# Mutational analysis of a nanobody designed against an ArsR-type helix-turn-helix protein

The target is an HTH arsR-type domain-containing protein from unclassified Elusimicrobiota, or possibly one domain of it: MQYERIFKALSDKTRLRILYVLLKAGKALCICEIMDALQLAHYNISRHMKDLKVTGLVNEKRVGKFIFYALDDSGNRFIKDIIKAVDSIPGNDFRDDMGRLKKRLSLREDNKCVIGILKNGISK

The starting binder is a 115-residue nanobody: QVQLVESGGALVQPGGSLRLSCAASGFNIRIVTFRWYRQAPGKEREWVAGMLASASSASYEDSVKGRFTISRDDARNTVYLQMNSLKPEDTAVYYCNVEYWGDYWGQGTQVTVSS

Structure prediction before any mutation:
């Protein structure tokens, strides 16, 4: 494990926001949900996810037609301590992200990710 | 591979206590929201208790508040349901549940409260 790569990944505000929303959600999130929570474009989230994946902090899994991300549960003591550090960040720093996430998650049907309804994803 | 295995169900007298266990594998229980459900014969499965990721809070169905306590042991990757002051209406199969990549359920453990 190259610990400097993990700290470099954590030194970015957007990657911290991603880790925080994944941790507090307590479940895998699809890329659309993360995009809506952070109000960032697909390519921006996707680049940051690539960086987080190579550190082992997050995993990616295809479920149906959606790509999901979740925190990695490697059991490594260092990774667990990193997750504890992220958990300790005051909630006020990410309040807007979490509010948008909660609103977006309320749109799930049978706990499955949906295409963004506010953009008329069902209409075309 | 995500797996959940419940244990600790038994026959007990009213007023007794039991501790249920749910051993988890394939994921870290710290990073998921964990729930206990129960299903009595002929009834729908009902939510009993839940614990948010990182153990920041726990919540309970009204009829078990003050009697049941959800907890976890990160070192053993196991979640517990301590059940005190058991009543006949607590008789059910108890299930643990996580939402991770999807919904995962254990096979359940039978709790029977009768004299």
């Amino acid at each position: 494990m190259q610990y400097e790569r993990i700290f470099k990944a954590l030194s970015d505000k957007t990657r911290l926001r991603i880790l925080y929303v994944l941790l507090k959600a307590g479940k895998a999130l699809c890329i659309c949900e993360i995009m809506d929570a952070l109000q960032l474009a697909h390519y921006n989230i996707s680049r940051h996810m690539k960086d987080l994946k190579v550190t082992g902090l997050v995993n990616e899994k295809r479920v149906g037609k959606f790509i999901f991300y979740a925190l990695d549960d490697s059991g490594n003591r260092f990774i667990k301590d990193i997750i504890k550090a992220v958990d300790s960040i005051p909630g006020n720093d990410f309040r807007d992200d979490m509010g948008r996430l909660k609103k977006r998650l309320s749109l799930r049907e049978d706990n499955k990710c949906v295409i963004g309804i506010l953009k008329n994803g069902i209409s075309k | 591979q995500v797996q959940l295995v419940e244990s600790g169900g038994a026959l007990v007298q009213p007023g007794g206590s039991l501790r249920l266990s749910c051993a988890a594998s394939g994921f870290n229980i710290r990073i998921v929201t964990f729930r206990w459900y129960r299903q009595a014969p002929g009834k729908e499965r009902e939510w009993v208790a839940g614990m948010l990721a990182s153990a920041s809070s726990a919540s309970y169905e009204d009829s078990v508040k003050g009697r049941f306590t959800i907890s976890r042991d990160d070192a053993r990757n196991t979640v517990y349901l301590q059940m005190n002051s058991l009543k006949p209406e607590d008789t059910a199969v108890y299930y643990c549940n996580v939402e991770y990549w999807g919904d995962y359920w254990g096979q359940g453990t039978q709790v029977t409260v009768s004299s």

The site spans the target's Leu23–Ala28 segment, strands around Lys61 and Ala70, the Asp73 loop, the helix bearing Ile83 and Asp87, and Asn111. The binder engages it through all three complementarity-determining regions (CDRs).

Numbering is sequential along each chain, not by an antibody scheme, and residues belong to the binder unless assigned to the target. All structures and effects on binding are computed estimates, presumably reasonable but unmeasured. Each variant is built on, and compared with, the best design so far, called the current lead.

## 1. Positions 54 and 99

The first variant has aspartate in place of Ser54 (CDR2), which hydrogen-bonds to target Asp87, and phenylalanine in place of Glu99 (CDR3), which pairs with target Lys27 and hydrogen-bonds to target Asn111. As a result, predicted affinity drops. No reliable pose emerges, but placing an acid beside an acid and removing a salt bridge are both plausible costs.

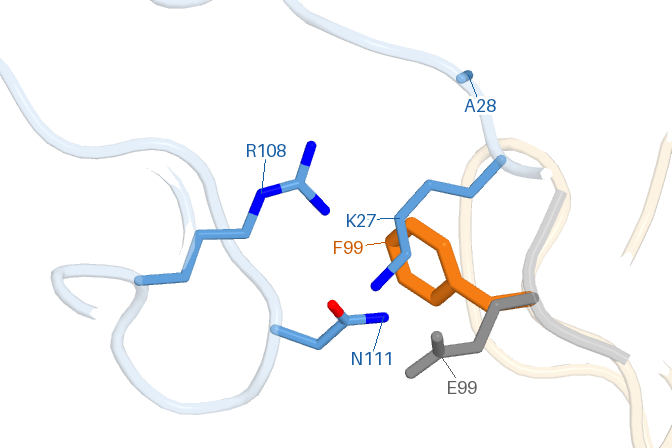
Phenylalanine (new, orange) in place of Glu99 (old, gray), overlaid on the earlier pose beside target Lys27, Arg108 and Asn111 (blue). Dashes in these pictures mark polar contacts in a single prediction; the discussion ignores those that don't recur across predictions.

## 2. Positions 30 and 102

Tryptophan stands in place of Arg30 (CDR1), which forms a salt bridge with target Asp87, and glutamate in place of Gly102 (CDR3), which lacks a stable contact. The prediction is a large improvement, and this variant becomes the current lead. Trp30 lies against target Ile83 and Lys84, and Glu102 against target Val63. The helix may suit a broad nonpolar ring, though either mutation could be responsible.

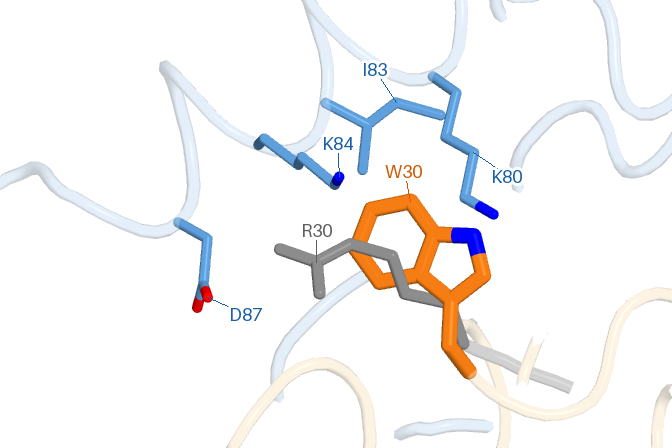
Tryptophan in place of Arg30, with target Lys80, Ile83, Lys84 and Asp87.

## 3. Positions 27 and 31

CDR1 takes leucine in place of Phe27, which grazes target Asp73, and valine in place of Ile31, which rests against it. With these present, modelled binding appears diminished. Val31 also reaches target Leu71, while Glu102 leaves target Val63; the contacts offer no clear explanation.

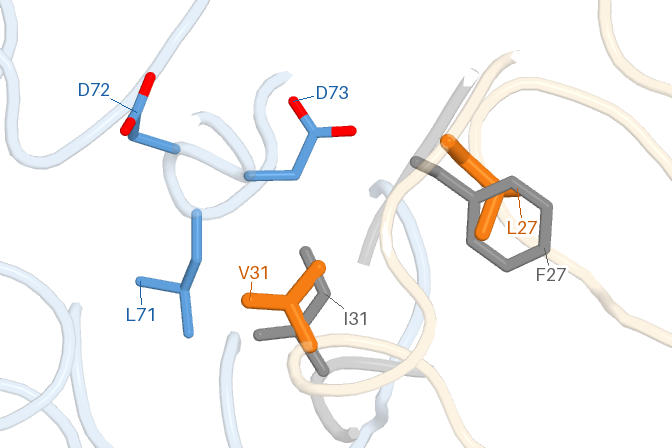
Valine in place of Ile31 and leucine in place of Phe27, with target Leu71 and Asp73.

## 4. Positions 32 and 100

Isoleucine goes in place of Val32, which skims target Gly26, and methionine in place of Tyr100, which lies on target Ala70 and hydrogen-bonds to target Ala28 and Asp73. If these go ahead, the current lead is expected to remain the better binder. Met100 makes only glancing contacts, suggesting that a rigid ring helps seat CDR3.

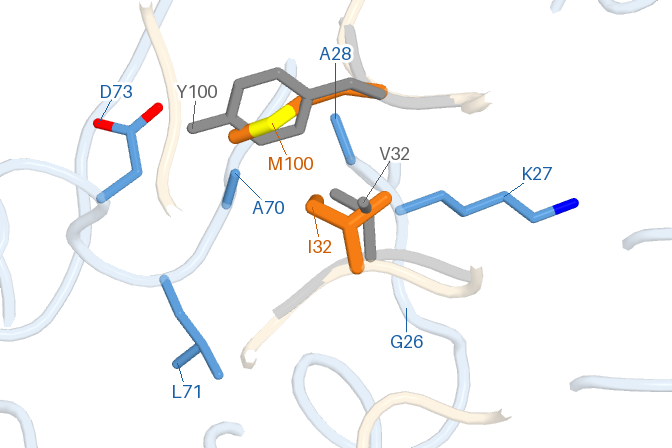
Methionine in place of Tyr100 and isoleucine in place of Val32, with target Gly26, Ala70 and Asp73.

## 5. Positions 99 and 103

This variant has tyrosine in place of Glu99, the partner of target Lys27, and glutamate in place of Asp103, which brushes target Asn111. By the model's reckoning, it binds more weakly than the current lead. Tyr99 preserves packing and hydrogen bonding but loses the salt bridge, so charge probably matters here. Glu103 has no lasting contact.

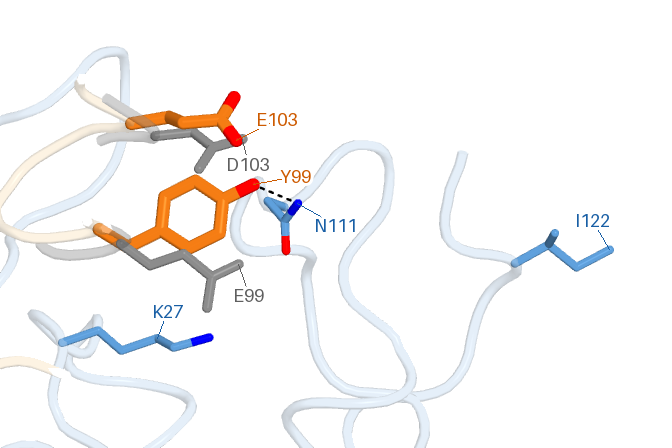
Tyrosine in place of Glu99 and glutamate in place of Asp103, with target Lys27 and Asn111.

## 6. Positions 32 and 100

Lysine stands in place of Val32, near target Gly26, and tryptophan in place of Tyr100, which contacts target Ala28, Ala70 and Asp73. As a result, predicted affinity rises, and both mutations are carried forward. Lys32 forms a salt bridge with target Asp73. Trp100 retains the tyrosine's hydrogen bonds and extends over target Gly26, Lys27 and Leu71, while Asn28 and Thr33 gain hydrogen bonds to the target backbone. Charge pairing and wider coverage may both contribute.

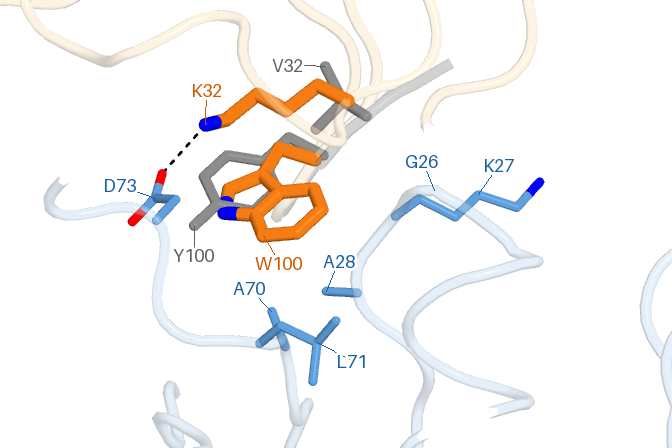
Tryptophan in place of Tyr100 and lysine in place of Val32, with target Gly26, Leu71 and Asp73.

## 7. Positions 31 and 35

Leucine goes in place of Ile31, which touches target Leu23, Leu71 and Asp73, and tyrosine in place of Arg35, near the like-charged target Lys27. The prediction is a decline from the current lead. Leu31 trades target Leu23 for target Ile83, and Thr33 and Glu99 each lose a polar contact, perhaps outweighing any relief of repulsion.

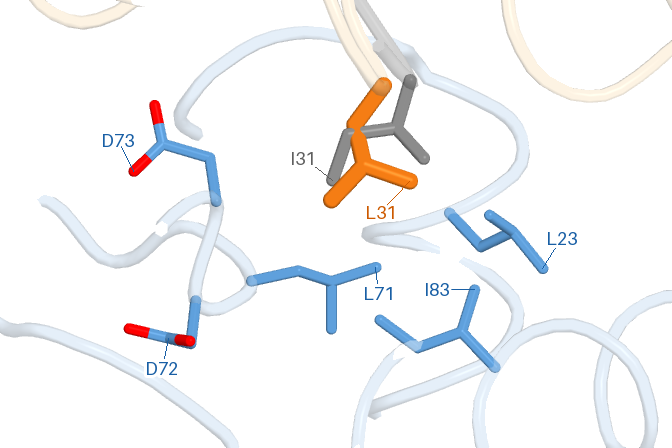
Leucine in place of Ile31, with target Leu23, Leu71 and Ile83.

## 8. Positions 28 and 32

CDR1 takes threonine in place of Asn28, which hydrogen-bonds to the backbone of target Asp73 and Ser74, and methionine in place of Lys32, paired with target Asp73. In their presence, computed binding appears reduced. Thr28 still bonds to that aspartate's backbone, but neutral Met32 cannot pair with its charge, the likelier cost.

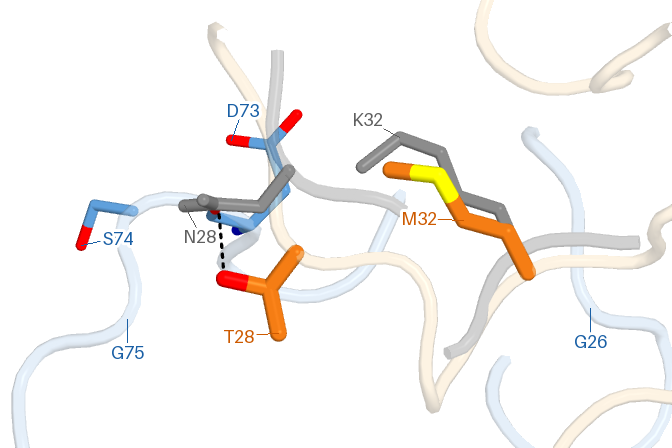
Threonine in place of Asn28 and methionine in place of Lys32, with target Asp73 and Ser74.

## 9. Positions 33 and 101

Aspartate stands in place of Thr33, which hydrogen-bonds to the backbone of target Ala25 and Gly26. Methionine stands in place of Trp101, which covers target Ala28, Asn59–Lys61 and Phe68–Ala70. If both are made, the current lead is predicted to bind far better than the variant. Met101 misses target Ala28, Phe68 and Tyr69, and Asp33 loses the threonine's side-chain hydrogen bonds. Both losses probably matter.

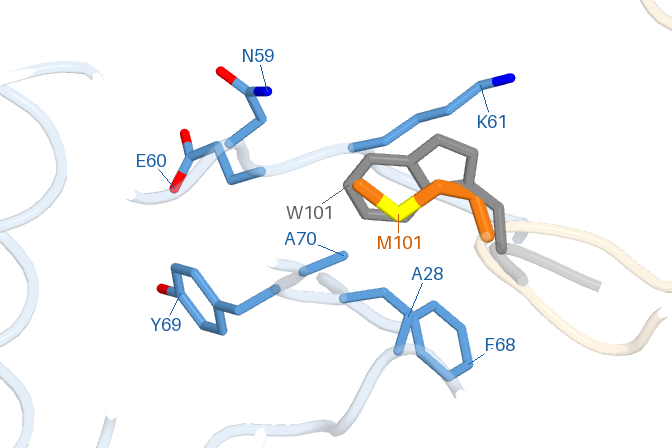
Methionine in place of Trp101, with target Asn59–Lys61 and Phe68–Ala70.

## 10. Positions 30 and 32

This variant has glycine in place of Trp30, which rests on target Lys80 and Ile83, and asparagine in place of Lys32, the partner of target Asp73. The model reckons it a much weaker binder. Both the packing and the salt bridge vanish, presumably leaving CDR1 poorly anchored.

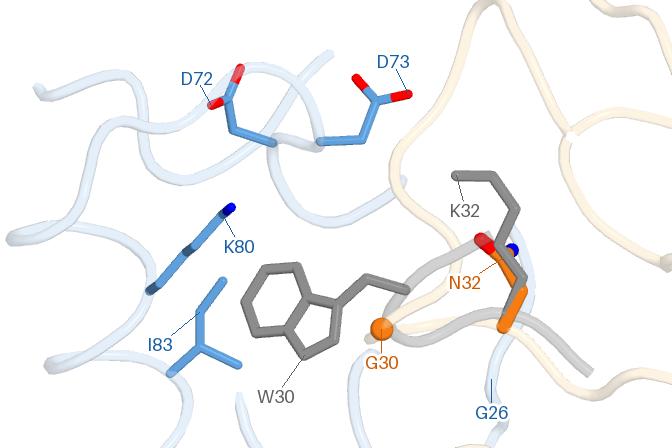
Glycine in place of Trp30 and asparagine in place of Lys32, with target Asp73, Lys80 and Ile83.

## 11. Positions 28, 30 and 101

Tyrosine goes in place of Asn28, glutamate in place of Trp30, and phenylalanine in place of Trp101. The old residues touch the target's Asp73 loop, Ile83 helix and strands, respectively. Predicted affinity falls as a result. Phe101 keeps the same partners, and Glu30 pairs with target Lys80. Tyr28 lies against target Ser74 and Gly75 without hydrogen bonding. The new salt bridge apparently cannot offset the losses.

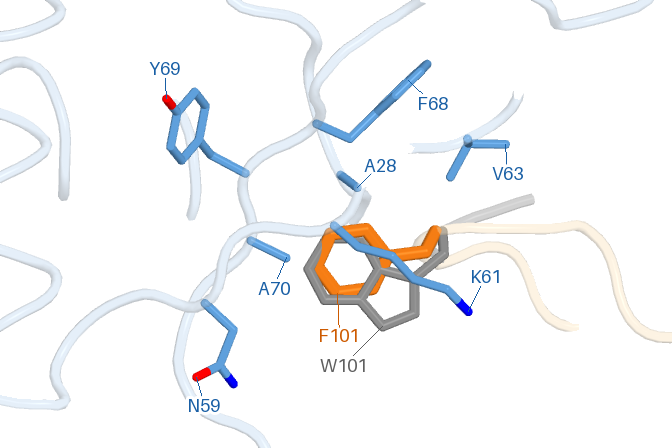
Phenylalanine in place of Trp101, with target Lys61, Val63 and Phe68.

## 12. Positions 32 and 101

Proline stands in place of Lys32, paired with target Asp73, and phenylalanine in place of Trp101, on the target's strands. The prediction is a steep decline. The pose shifts, the salt bridge disappears, Phe101 misses target Glu60, and Asn28 and Thr33 lose hydrogen bonds. Proline's constrained backbone may distort CDR1.

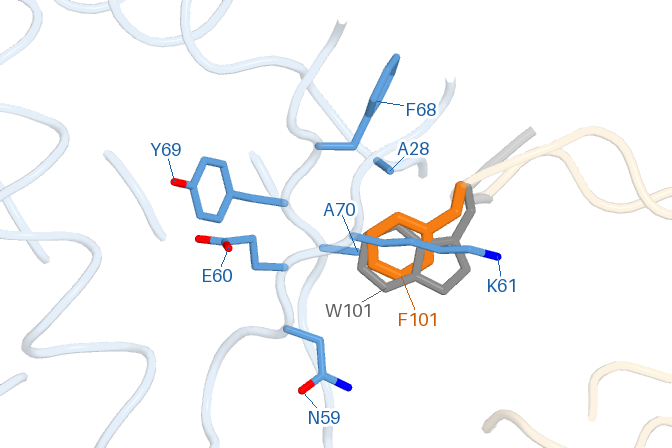
Phenylalanine in place of Trp101, with target Glu60, Phe68 and Tyr69.

## 13. Positions 28 and 32

CDR1 takes aspartate in place of Asn28 and arginine in place of Lys32, where both old residues engage target Asp73. With these present, modelled binding appears greatly diminished. Arg32 keeps the salt bridge, but Asp28 leaves the target's backbone to pair with target Lys80. Aspartate lacks asparagine's hydrogen-bond donor, which may explain this, although arginine's bulk could also contribute.

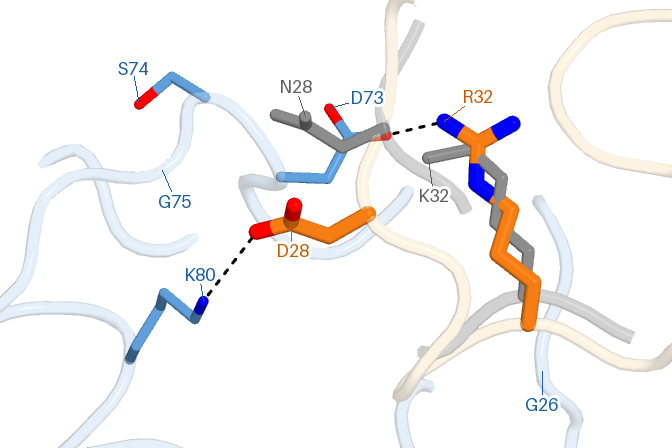
Aspartate in place of Asn28 and arginine in place of Lys32, with target Asp73 and Lys80.

## 14. Positions 33, 100 and 101

Arginine goes in place of Thr33, proline in place of Trp100, and valine in place of Trp101. Together the old residues grip the target's Ala25–Ala28 segment and strands. Should these go ahead, the current lead is expected to be much the stronger binder. No dependable pose is found. Removing both large rings, along with a backbone donor at position 100, plausibly dismantles the interface.

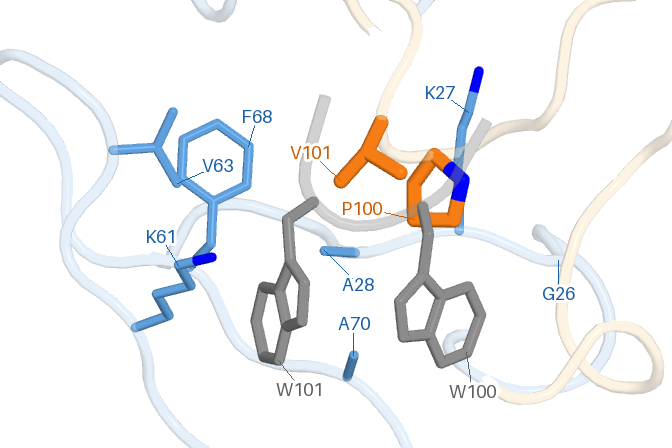
Proline in place of Trp100 and valine in place of Trp101, overlaid on the earlier pose with target Ala28, Phe68 and Ala70.

## 15. Positions 28, 100 and 103

This variant has serine in place of Asn28, tyrosine in place of Trp100, and asparagine in place of Asp103. Asn28 and Trp100 hydrogen-bond to target Asp73, and Asp103 to target Asn111. By the model's reckoning, binding is weaker. Ser28 still contacts target Asp73, while Asn103 loses the hydrogen bond. Tyr100 keeps its bonds without tryptophan's broad packing, suggesting that ring area matters.

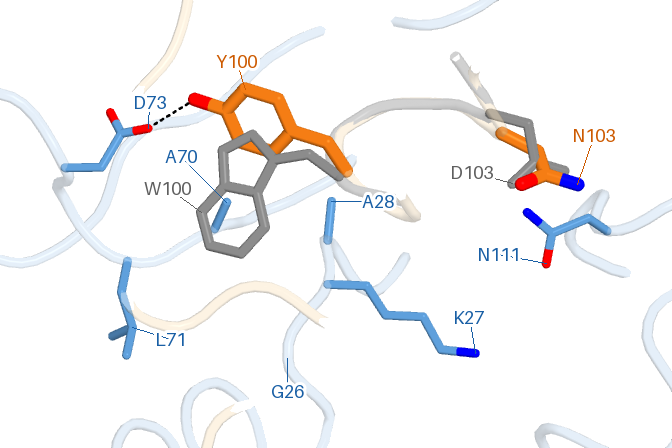
Tyrosine in place of Trp100 and asparagine in place of Asp103, with target Ala28, Asp73 and Asn111.

## 16. Positions 52, 53 and 103

Isoleucine stands in place of Leu52, which has no stable contact; glycine in place of Ala53, which grazes target Leu23 and Gly26; and glutamine in place of Asp103, bonded to target Asn111. As a result, predicted affinity increases, and this variant becomes the current lead. Ile52 and Gly53 touch the target only lightly, and Gln103 meets target Asn111 without a hydrogen bond. These contacts do not explain the gain.

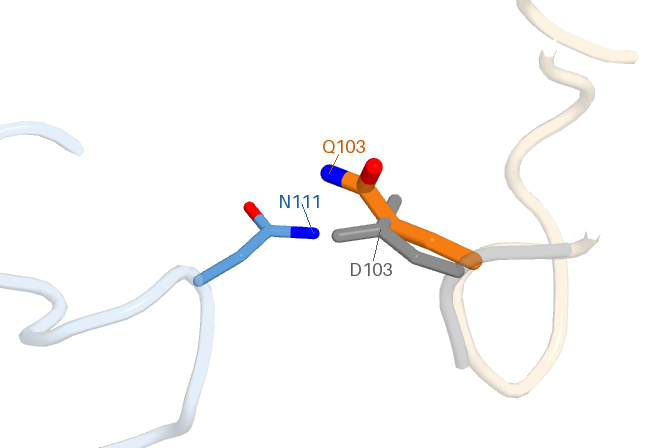
Glutamine in place of Asp103, with target Asn111.

## 17. Positions 31, 33 and 52

Phenylalanine goes in place of Ile31, which lies on target Leu23 and Leu71; isoleucine in place of Thr33, bonded to target Gly26; and histidine in place of Ile52, which skims target Lys24 and Ala25. The prediction is a decline. His52 gains hydrogen bonds to the target backbone, but Ile33 lacks threonine's hydroxyl. Phe31 trades target Leu71 for target Ile83, possibly displacing Trp30, which loses that contact.

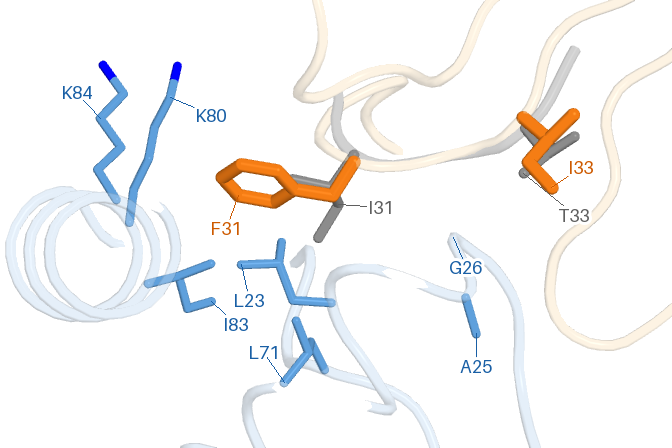
Phenylalanine in place of Ile31 and isoleucine in place of Thr33, with target Leu23, Gly26 and Ile83.

## 18. Positions 28, 31 and 53

This variant has tryptophan in place of Asn28, bonded to target Asp73; leucine in place of Ile31, on target Leu23 and Leu71; and serine in place of Gly53, near target Gly26. In their presence, computed binding appears weakened. Trp28 moves to target Ser74, Leu31 again misses target Leu23, and Ser54 releases target Asp87. Any of these could be responsible.

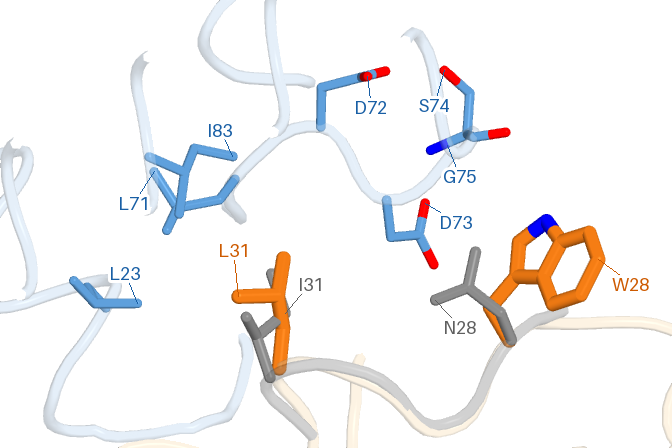
Leucine in place of Ile31 and tryptophan in place of Asn28, with target Leu23, Leu71 and Ser74.

## The resulting design and the target's preferences

The best design is variant 16, which also carries the mutations of variants 2 and 6 and is predicted to bind far better than the starting nanobody: QVQLVESGGALVQPGGSLRLSCAASGFNIWIKTFRWYRQAPGKEREWVAGMIGSASSASYEDSVKGRFTISRDDARNTVYLQMNSLKPEDTAVYYCNVEWWEQYWGQGTQVTVSS

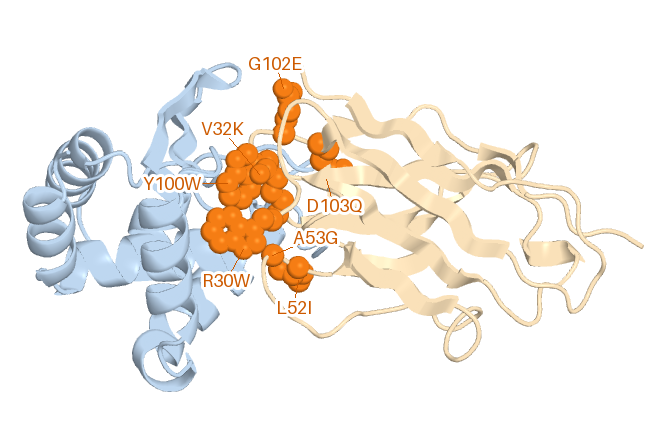
The final complex, with the target pale blue, the binder pale orange and the mutated side chains as orange spheres.

No mutation is tested alone, so individual preferences are inferences. The predictions favor large aromatic side chains at three positions: Trp30 on the target's Ile83 helix, Trp100 between target Gly26 and Asp73, and Trp101 across the target's strands. Around them they favor complementary charges, with Lys32 facing target Asp73, and Glu99 facing target Lys27 and Arg108. Small, neutral hydrogen-bond donors, Asn28 and Thr33, suit the target's exposed backbone, while Ile31 fits against target Leu23 and Leu71.

The predictions disfavor shrinking the tryptophans, neutralizing positions 32 or 99, reshaping Ile31, and placing proline at 32 or 100. Acids at 28, 30, 33 or 54 likewise accompany weaker predicted binding, even where they form a new salt bridge.